Designing a minibinder for a bacterial metal-sensitive transcriptional repressor

The target is a bacterial metal-sensitive transcriptional repressor: MSTHTSHPDIIKRLKRAAGHLKSTIDMLESDRECLEIVQQLQAVEKAIANAKKVLVHDHIDHCLENAVKKGSRNSGEIVSEFKEITKYL

The starting binder, which is the first parent: SLEEEIRELSEIQEEYMRRLRERYRRRRAAAAGEGEDVLEEIDEDFEEDVRFMMSLTAEVLSIVIPLSA

The two are predicted to dock like this:
């Protein structure tokens, strides 16, 4: 049985970023200055990128856990999946 | 084979590092004239991304090595 112990933390990070993005949308609707809005968008992008890193790390840990449990000879599949995931980082 | 998988991991890391250097080169160039604090934050983010990729590659390698013989 495998667990994703980082998922609650990832969800929390994404919910914060979503709230921050909604606040940024309100700024745009209120005609706030472009520089202020761009700065908030950059902070949101960084928060999402950090959540993505945690998610990828959790996935690799899950792959290691499964390999140990199953005595797996699927290292080629793990390397292939890692190759695909790194395209999004 | 182990040798092929290690070679592939090296290629993945090299390609990621190439993309990362270009991304941060562009960010640094775009931030020219914004002051040392901004440039330092960009450089710190780059170093953090490098450490992240090295850590992931090491974890994948730890899976590859014990499973390949």
């Amino acid at each position: 049985m495998s667990t994703h112990t980082s998922h609650p933390d990832i969800i929390k990070r994404l919910k914060r970023a979503a709230g921050h993005l909604k606040s940024t949308i309100d700024m745009l609707e209120s005609d706030r200055e472009c520089l202020e809005i761009v700065q908030q968008l950059q902070a949101v992008e960084k928060a999402i990128a950090n959540a993505k890193k945690v998610l990828v790390h959790d996935h690799i840990d899950h792959c290691l856990e499964n390999a140990v449990k199953k005595g797996s000879r699927n290292s080629g599949e793990i390397v292939s999946e890692f190759k695909e995931i790194t395209k999004y980082l | 084979s182990l040798e092929e998988e290690i070679r592939e991991l090296s290629e993945i890391q090299e390609e990621y590092m190439r993309r990362l250097r270009e991304r941060y080169r562009r960010r640094r160039a775009a931030a020219a004239g914004e002051g040392e604090d901004v440039l330092e934050e960009i450089d710190e983010d780059f170093e953090e991304d490098v450490r992240f990729m090295m850590s992931l590659t090491a974890e994948v390698l730890s899976i590859v090595i014990p499973l390949s013989a």

All structures and outcomes here are computed predictions, and none comes from a measurement.

Is the binder variant with F52->E and T57->I worth pursuing?

Prediction: Not for binding, which is about unchanged, so the parent stays. Binder F52 rests against target K53 and L89, whereas E52 only grazes K53. Binder I57 presses on target F82 more than threonine does, but binder M53 loses that residue. The gains and losses may cancel.

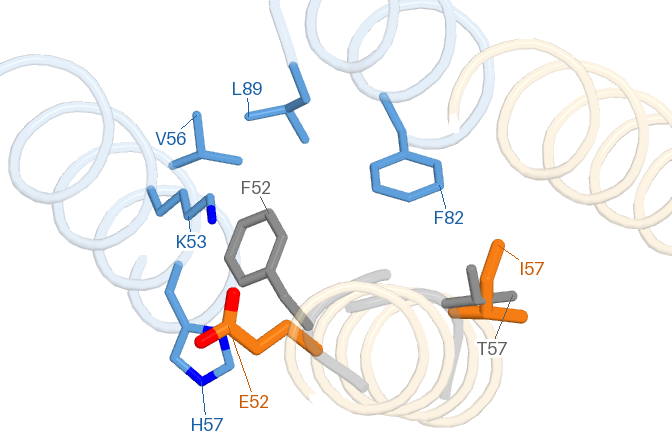
F52->E and T57->I near target K53, F82 and L89, with old side chains gray, new ones orange and target residues blue. These views use one predicted model apiece and draw its polar contacts as dashes; the description keeps to bonds found in a majority of the models.

Would the variant with E8->K and L9->F be a stronger or a weaker candidate?

Prediction: Weaker, it seems, and both swaps are dropped. Both first-helix positions still meet target V79, and position 9 keeps target F82, but binder E5 loses its hydrogen bonds to target S75 and the G76 backbone. The bulkier ring or the reversed charge may displace this end of the helix.

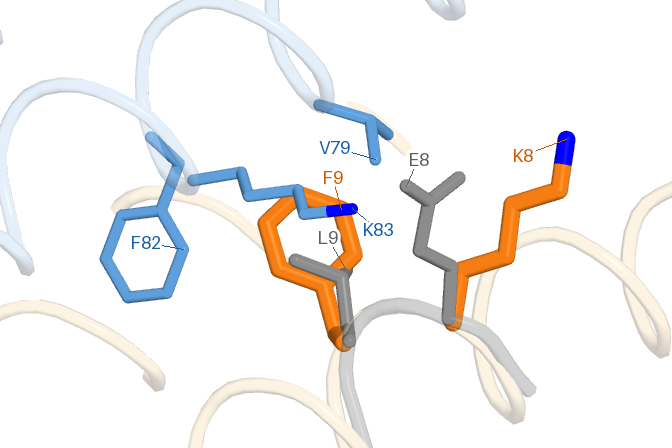
E8->K and L9->F beside target V79, F82 and K83.

Should I prioritize R19->I with D45->Q when choosing which binders to make?

Prediction: No, expected binding falls, and the parent stands. Isoleucine cannot make the hydrogen bond from binder R19 to the target T86 backbone. In the second helix, neutral glutamine gives up the salt bridge from binder D45 to target K46. Either loss could be responsible.

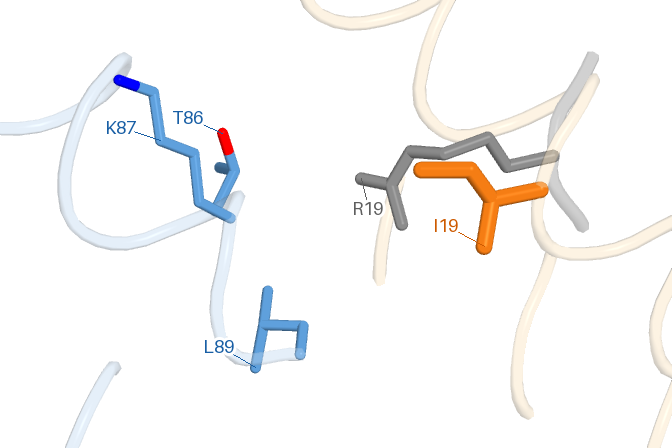
R19->I beside target T86, K87 and L89.

Is R19->A worth pursuing for binding?

Prediction: No, modelled binding is much the same, and the swap is not kept. Alanine also loses the bond to target T86, so that bond looks dispensable. This points to the lost salt bridge in the previous variant, although a penalty specific to isoleucine remains possible.

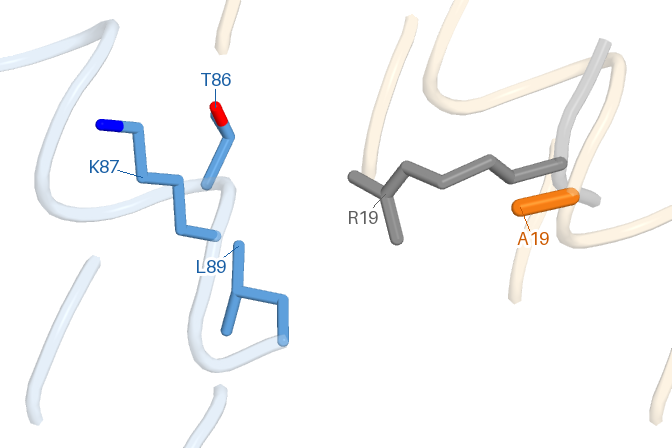
R19->A beside target T86, K87 and L89.

Would E8->V with R23->L make a stronger or a weaker candidate?

Prediction: Neither; it seems equivalent, so the parent remains. Binder V8 lies against target V79 as glutamate does. Binder L23 loses arginine's hydrogen bond to the target L89 backbone, and binder E59 slips off target I60. Neither contact appears essential.

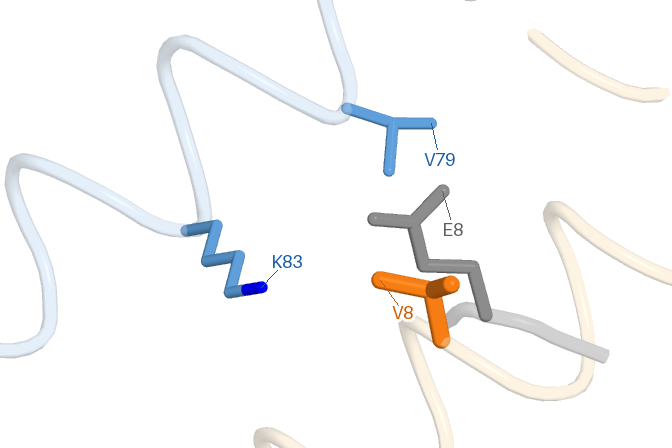
E8->V beside target V79 and K83.

Should I prioritize Y16->P?

Prediction: No, set it aside; computed binding falls. Binder Y16 leans on target L89, while proline only brushes target T86. Binder M53 shifts from target F82 to L89, and binder E5 loosens its hold on target S75 and G76. Proline lacks the backbone hydrogen that a helix needs, so distortion of the first helix could explain these distant changes.

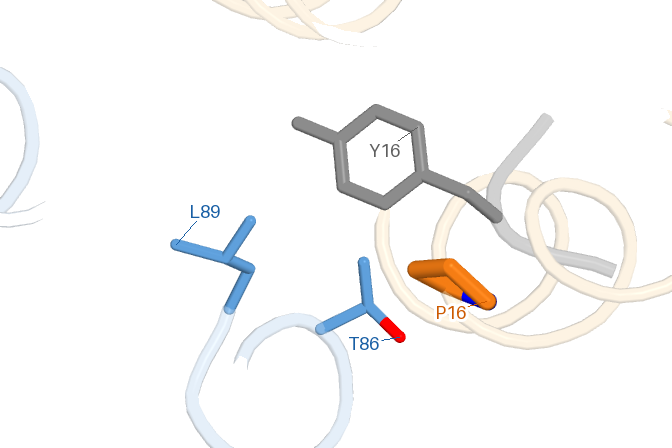
Y16->P beside target T86 and L89.

Is E8->V worth pursuing on its own?

Prediction: Not for binding, which is expected to stay level, so the parent is retained. Either side chain contacts target V79, suggesting that this contact has no need of a negative charge.

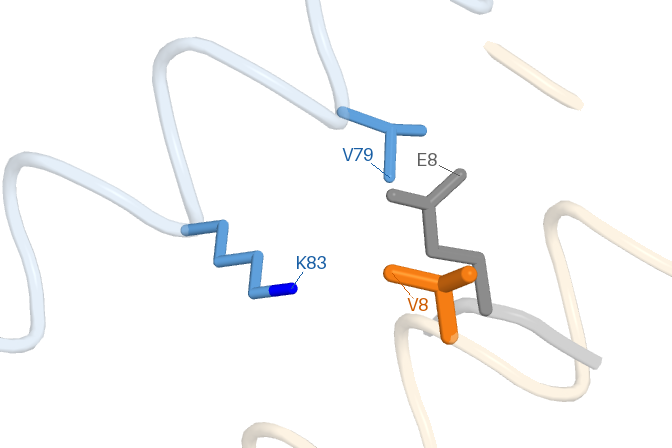
E8->V with target V79 and K83.

Would L9->F with I12->V be a stronger or a weaker candidate?

Prediction: Far weaker, it seems, and the pair is discarded. In the parent, binder L9 and I12 together cover target V79, F82, K83 and T86. The variant cannot be placed reliably on the target, so its contacts are unknown. Both variants containing L9->F fare worse, which suggests a poor fit for the ring, but neither isolates it.

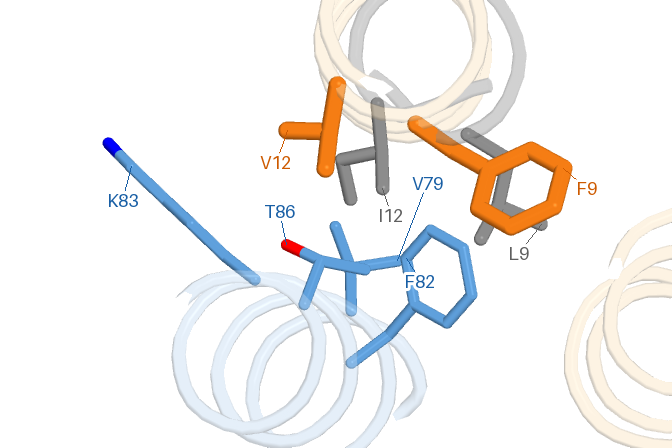
L9->F and I12->V with target V79, F82, K83 and T86.

Should I prioritize Y16->F with L56->A?

Prediction: No particular reason; modelled binding holds steady, and the parent stays. Binder F16 keeps target L89, so the tyrosine hydroxyl seems unnecessary. Binder A56 retains target F82 but loses leucine's reach to target V56, H57 and I60. The contacts do not explain why this costs so little.

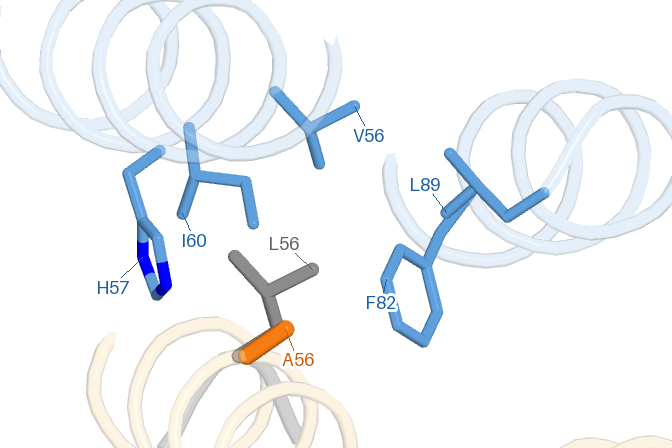
L56->A among target V56, H57, I60 and F82.

Is the variant with T57->E and E59->Y worth pursuing?

Prediction: Not for binding; it comes out about equal and is not adopted. Binder position 57 still only skims target F82. Binder E59 hydrogen-bonds to target H57 but sits near the like charge of target D61. Tyrosine removes that repulsion and bonds to D61 instead, apparently with little net benefit in this pair.

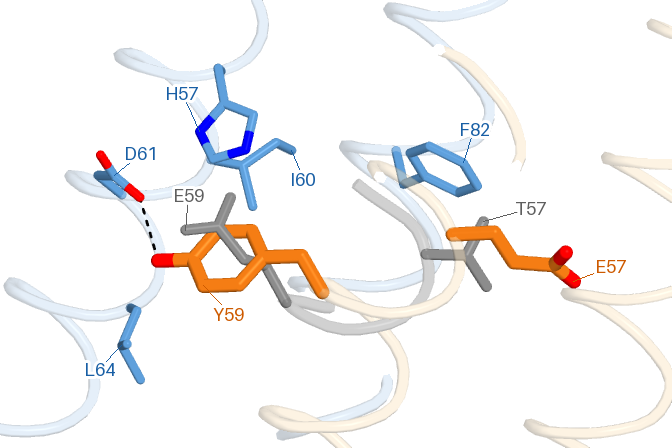
T57->E and E59->Y near target H57, I60, D61 and F82.

Would L56->A with E59->Y be a stronger or a weaker candidate?

Prediction: Neither; it seems equivalent, leaving the parent in place. Binder Y59 again bonds to target D61, and binder A56 again keeps only target F82. Each swap has now been tolerated in two pairings, so both positions look permissive.

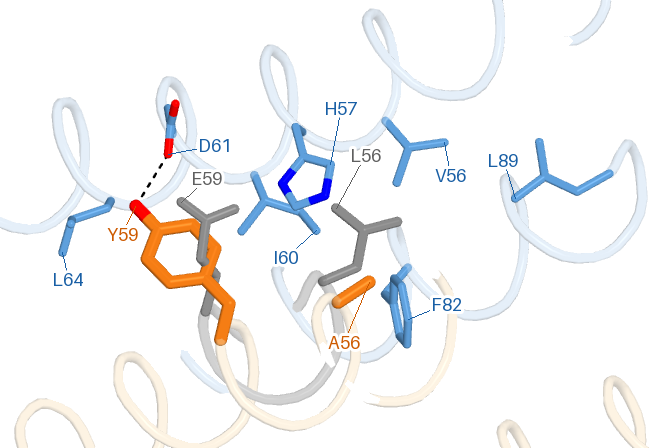
L56->A and E59->Y near target H57, I60, D61 and F82.

Should I prioritize E8->P with I12->V?

Prediction: No, pass over it; expected binding falls. Binder P8 still meets target V79, and binder V12 keeps target F82, K83 and T86. Although binder I63 gains target V68, binder E5 loses its packing against target S75 and its bond to G76, and binder E59 leaves target I60. Proline may again disturb the helix, though the smaller valine could contribute.

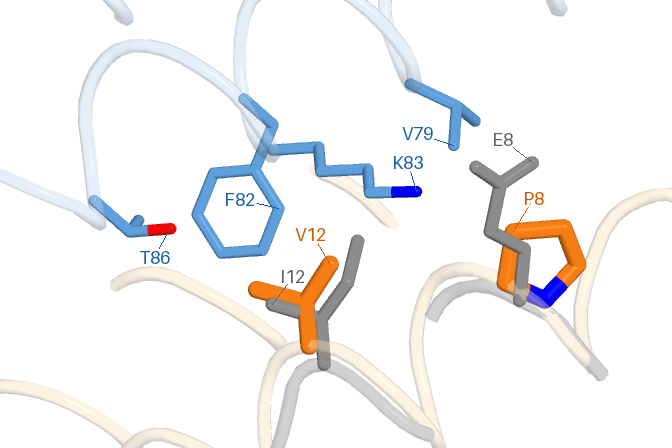
E8->P and I12->V beside target V79, F82, K83 and T86.

Is L67->K worth pursuing for binding?

Prediction: Yes, it is predicted to bind better, and it becomes the parent. Near the end of the second helix, binder L67 touches target A67 and S75, whereas lysine finds no lasting partner. Elsewhere, binder E5 settles against target G76. A flexible, charged side chain may suit this edge of the site, but the contacts do not clearly explain the gain.

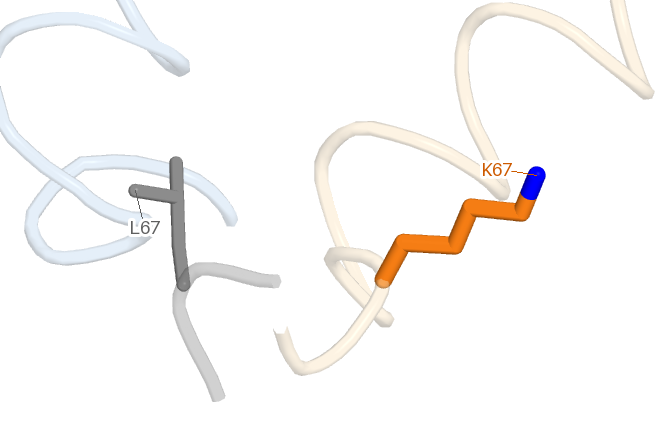
L67->K, with the old binder laid onto the new pose and no target residue close enough to be drawn.

Would V60->I make a stronger or a weaker candidate?

Prediction: Neither; it seems equivalent to the new parent and is not kept. Like valine, isoleucine sits against target I60 and F82. Binder V64 picks up target S75, but the added carbon itself reaches no new partner.

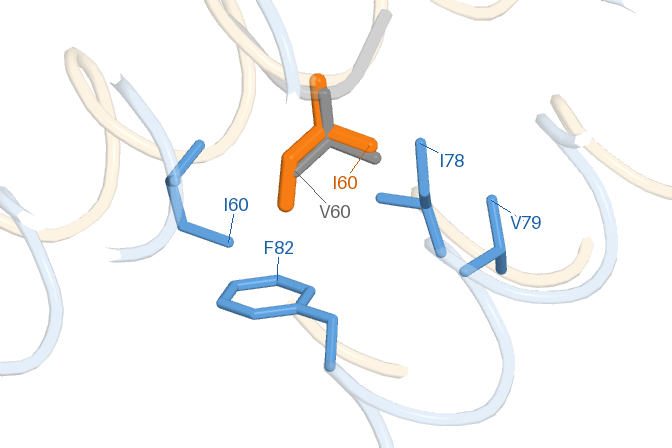
V60->I among target I60, I78, V79 and F82.

Should I prioritize S55->E with V60->M?

Prediction: Yes, computed binding rises, and both swaps join the parent. Binder M60 keeps target I60 and F82 and extends to I78 and V79, while binder position 55 only grazes target H57 before and after. The long, flexible methionine plausibly fills this hydrophobic patch more fully, although its effect is not separated from that of S55->E. Binder E5 gives up its packing against target G76.

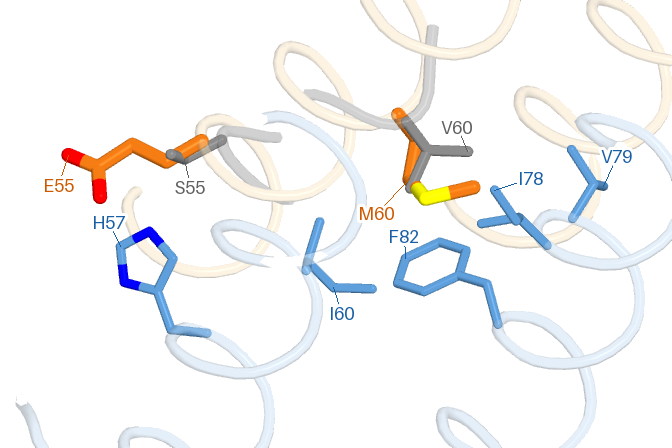
S55->E and V60->M near target H57, I60, I78, V79 and F82.

Is the variant with S62->L and P66->I worth pursuing?

Prediction: Yes, modelled binding improves, and this becomes the parent. Binder L62 lies against target L64, which serine hardly reaches, and binder I66 meets target A67 and V68, where proline has no stable contact. Binder K67 now touches target A67 and hydrogen-bonds to the target loop at S72 and the R73 backbone, while binder E8 loses a salt bridge to target K83. Added hydrophobic contact and a more regular helix end may both help.

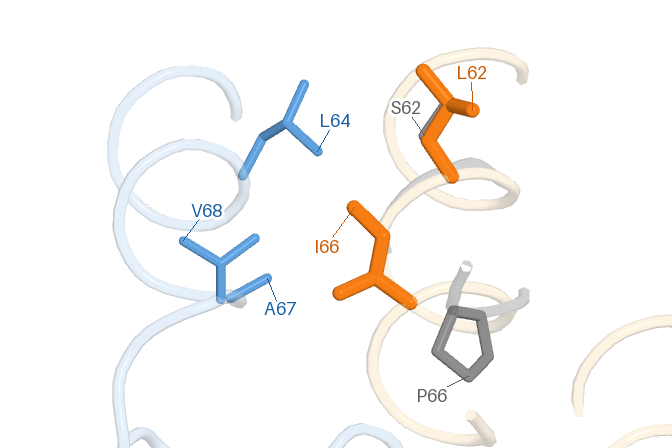
S62->L and P66->I beside target L64, A67 and V68.

Would E48->D with L61->S be a stronger or a weaker candidate?

Prediction: Neither; it seems equivalent, and the parent stays. Neither second-helix position engages the target before or after, which probably explains the indifference.

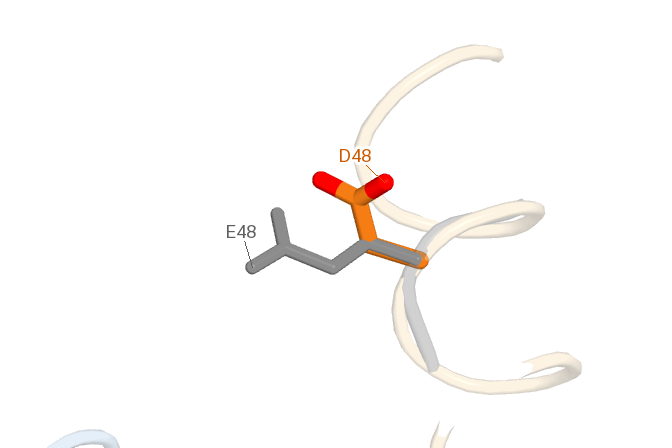
E48->D, with no target residue close enough to be drawn.

Which design comes out best overall?

Prediction: The one carrying S55->E, V60->M, S62->L, P66->I and L67->K. It is expected to bind far better than the start, and its interface is modelled with confidence.

Its sequence is: SLEEEIRELSEIQEEYMRRLRERYRRRRAAAAGEGEDVLEEIDEDFEEDVRFMMELTAEMLLIVIIKSA

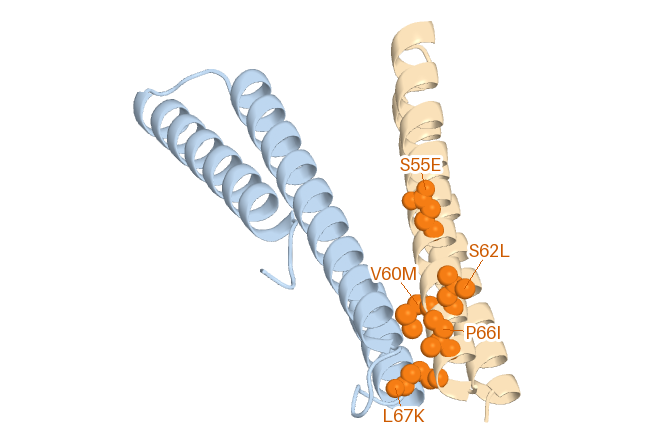
The whole final complex, with the target pale blue, the binder pale orange and side chains that differ from the start as orange spheres.

What does this target want from a binder?

The predictions favor hydrophobic cover for target I60, I78, V79 and F82, supplied by binder L9, I12, M60 and I63, with a long, flexible side chain at binder position 60. They also favor extending that surface with binder L62 and I66 over target L64, A67 and V68, followed by lysine at binder position 67 beside the target loop. Of the retained swaps, only L67->K shows its benefit alone.

Around this core, the predictions favor keeping binder E5 bonded to target S75 and G76, an aromatic ring at binder position 16 against target L89, and acidic binder residues such as D45 and D49 facing target K46 and K53. Binder positions 19, 23, 52, 56, 57 and 59 appear more forgiving. The changes to avoid are proline in the first helix and, on the evidence of paired swaps only, L9->F, I12->V and removal of the charge at binder D45.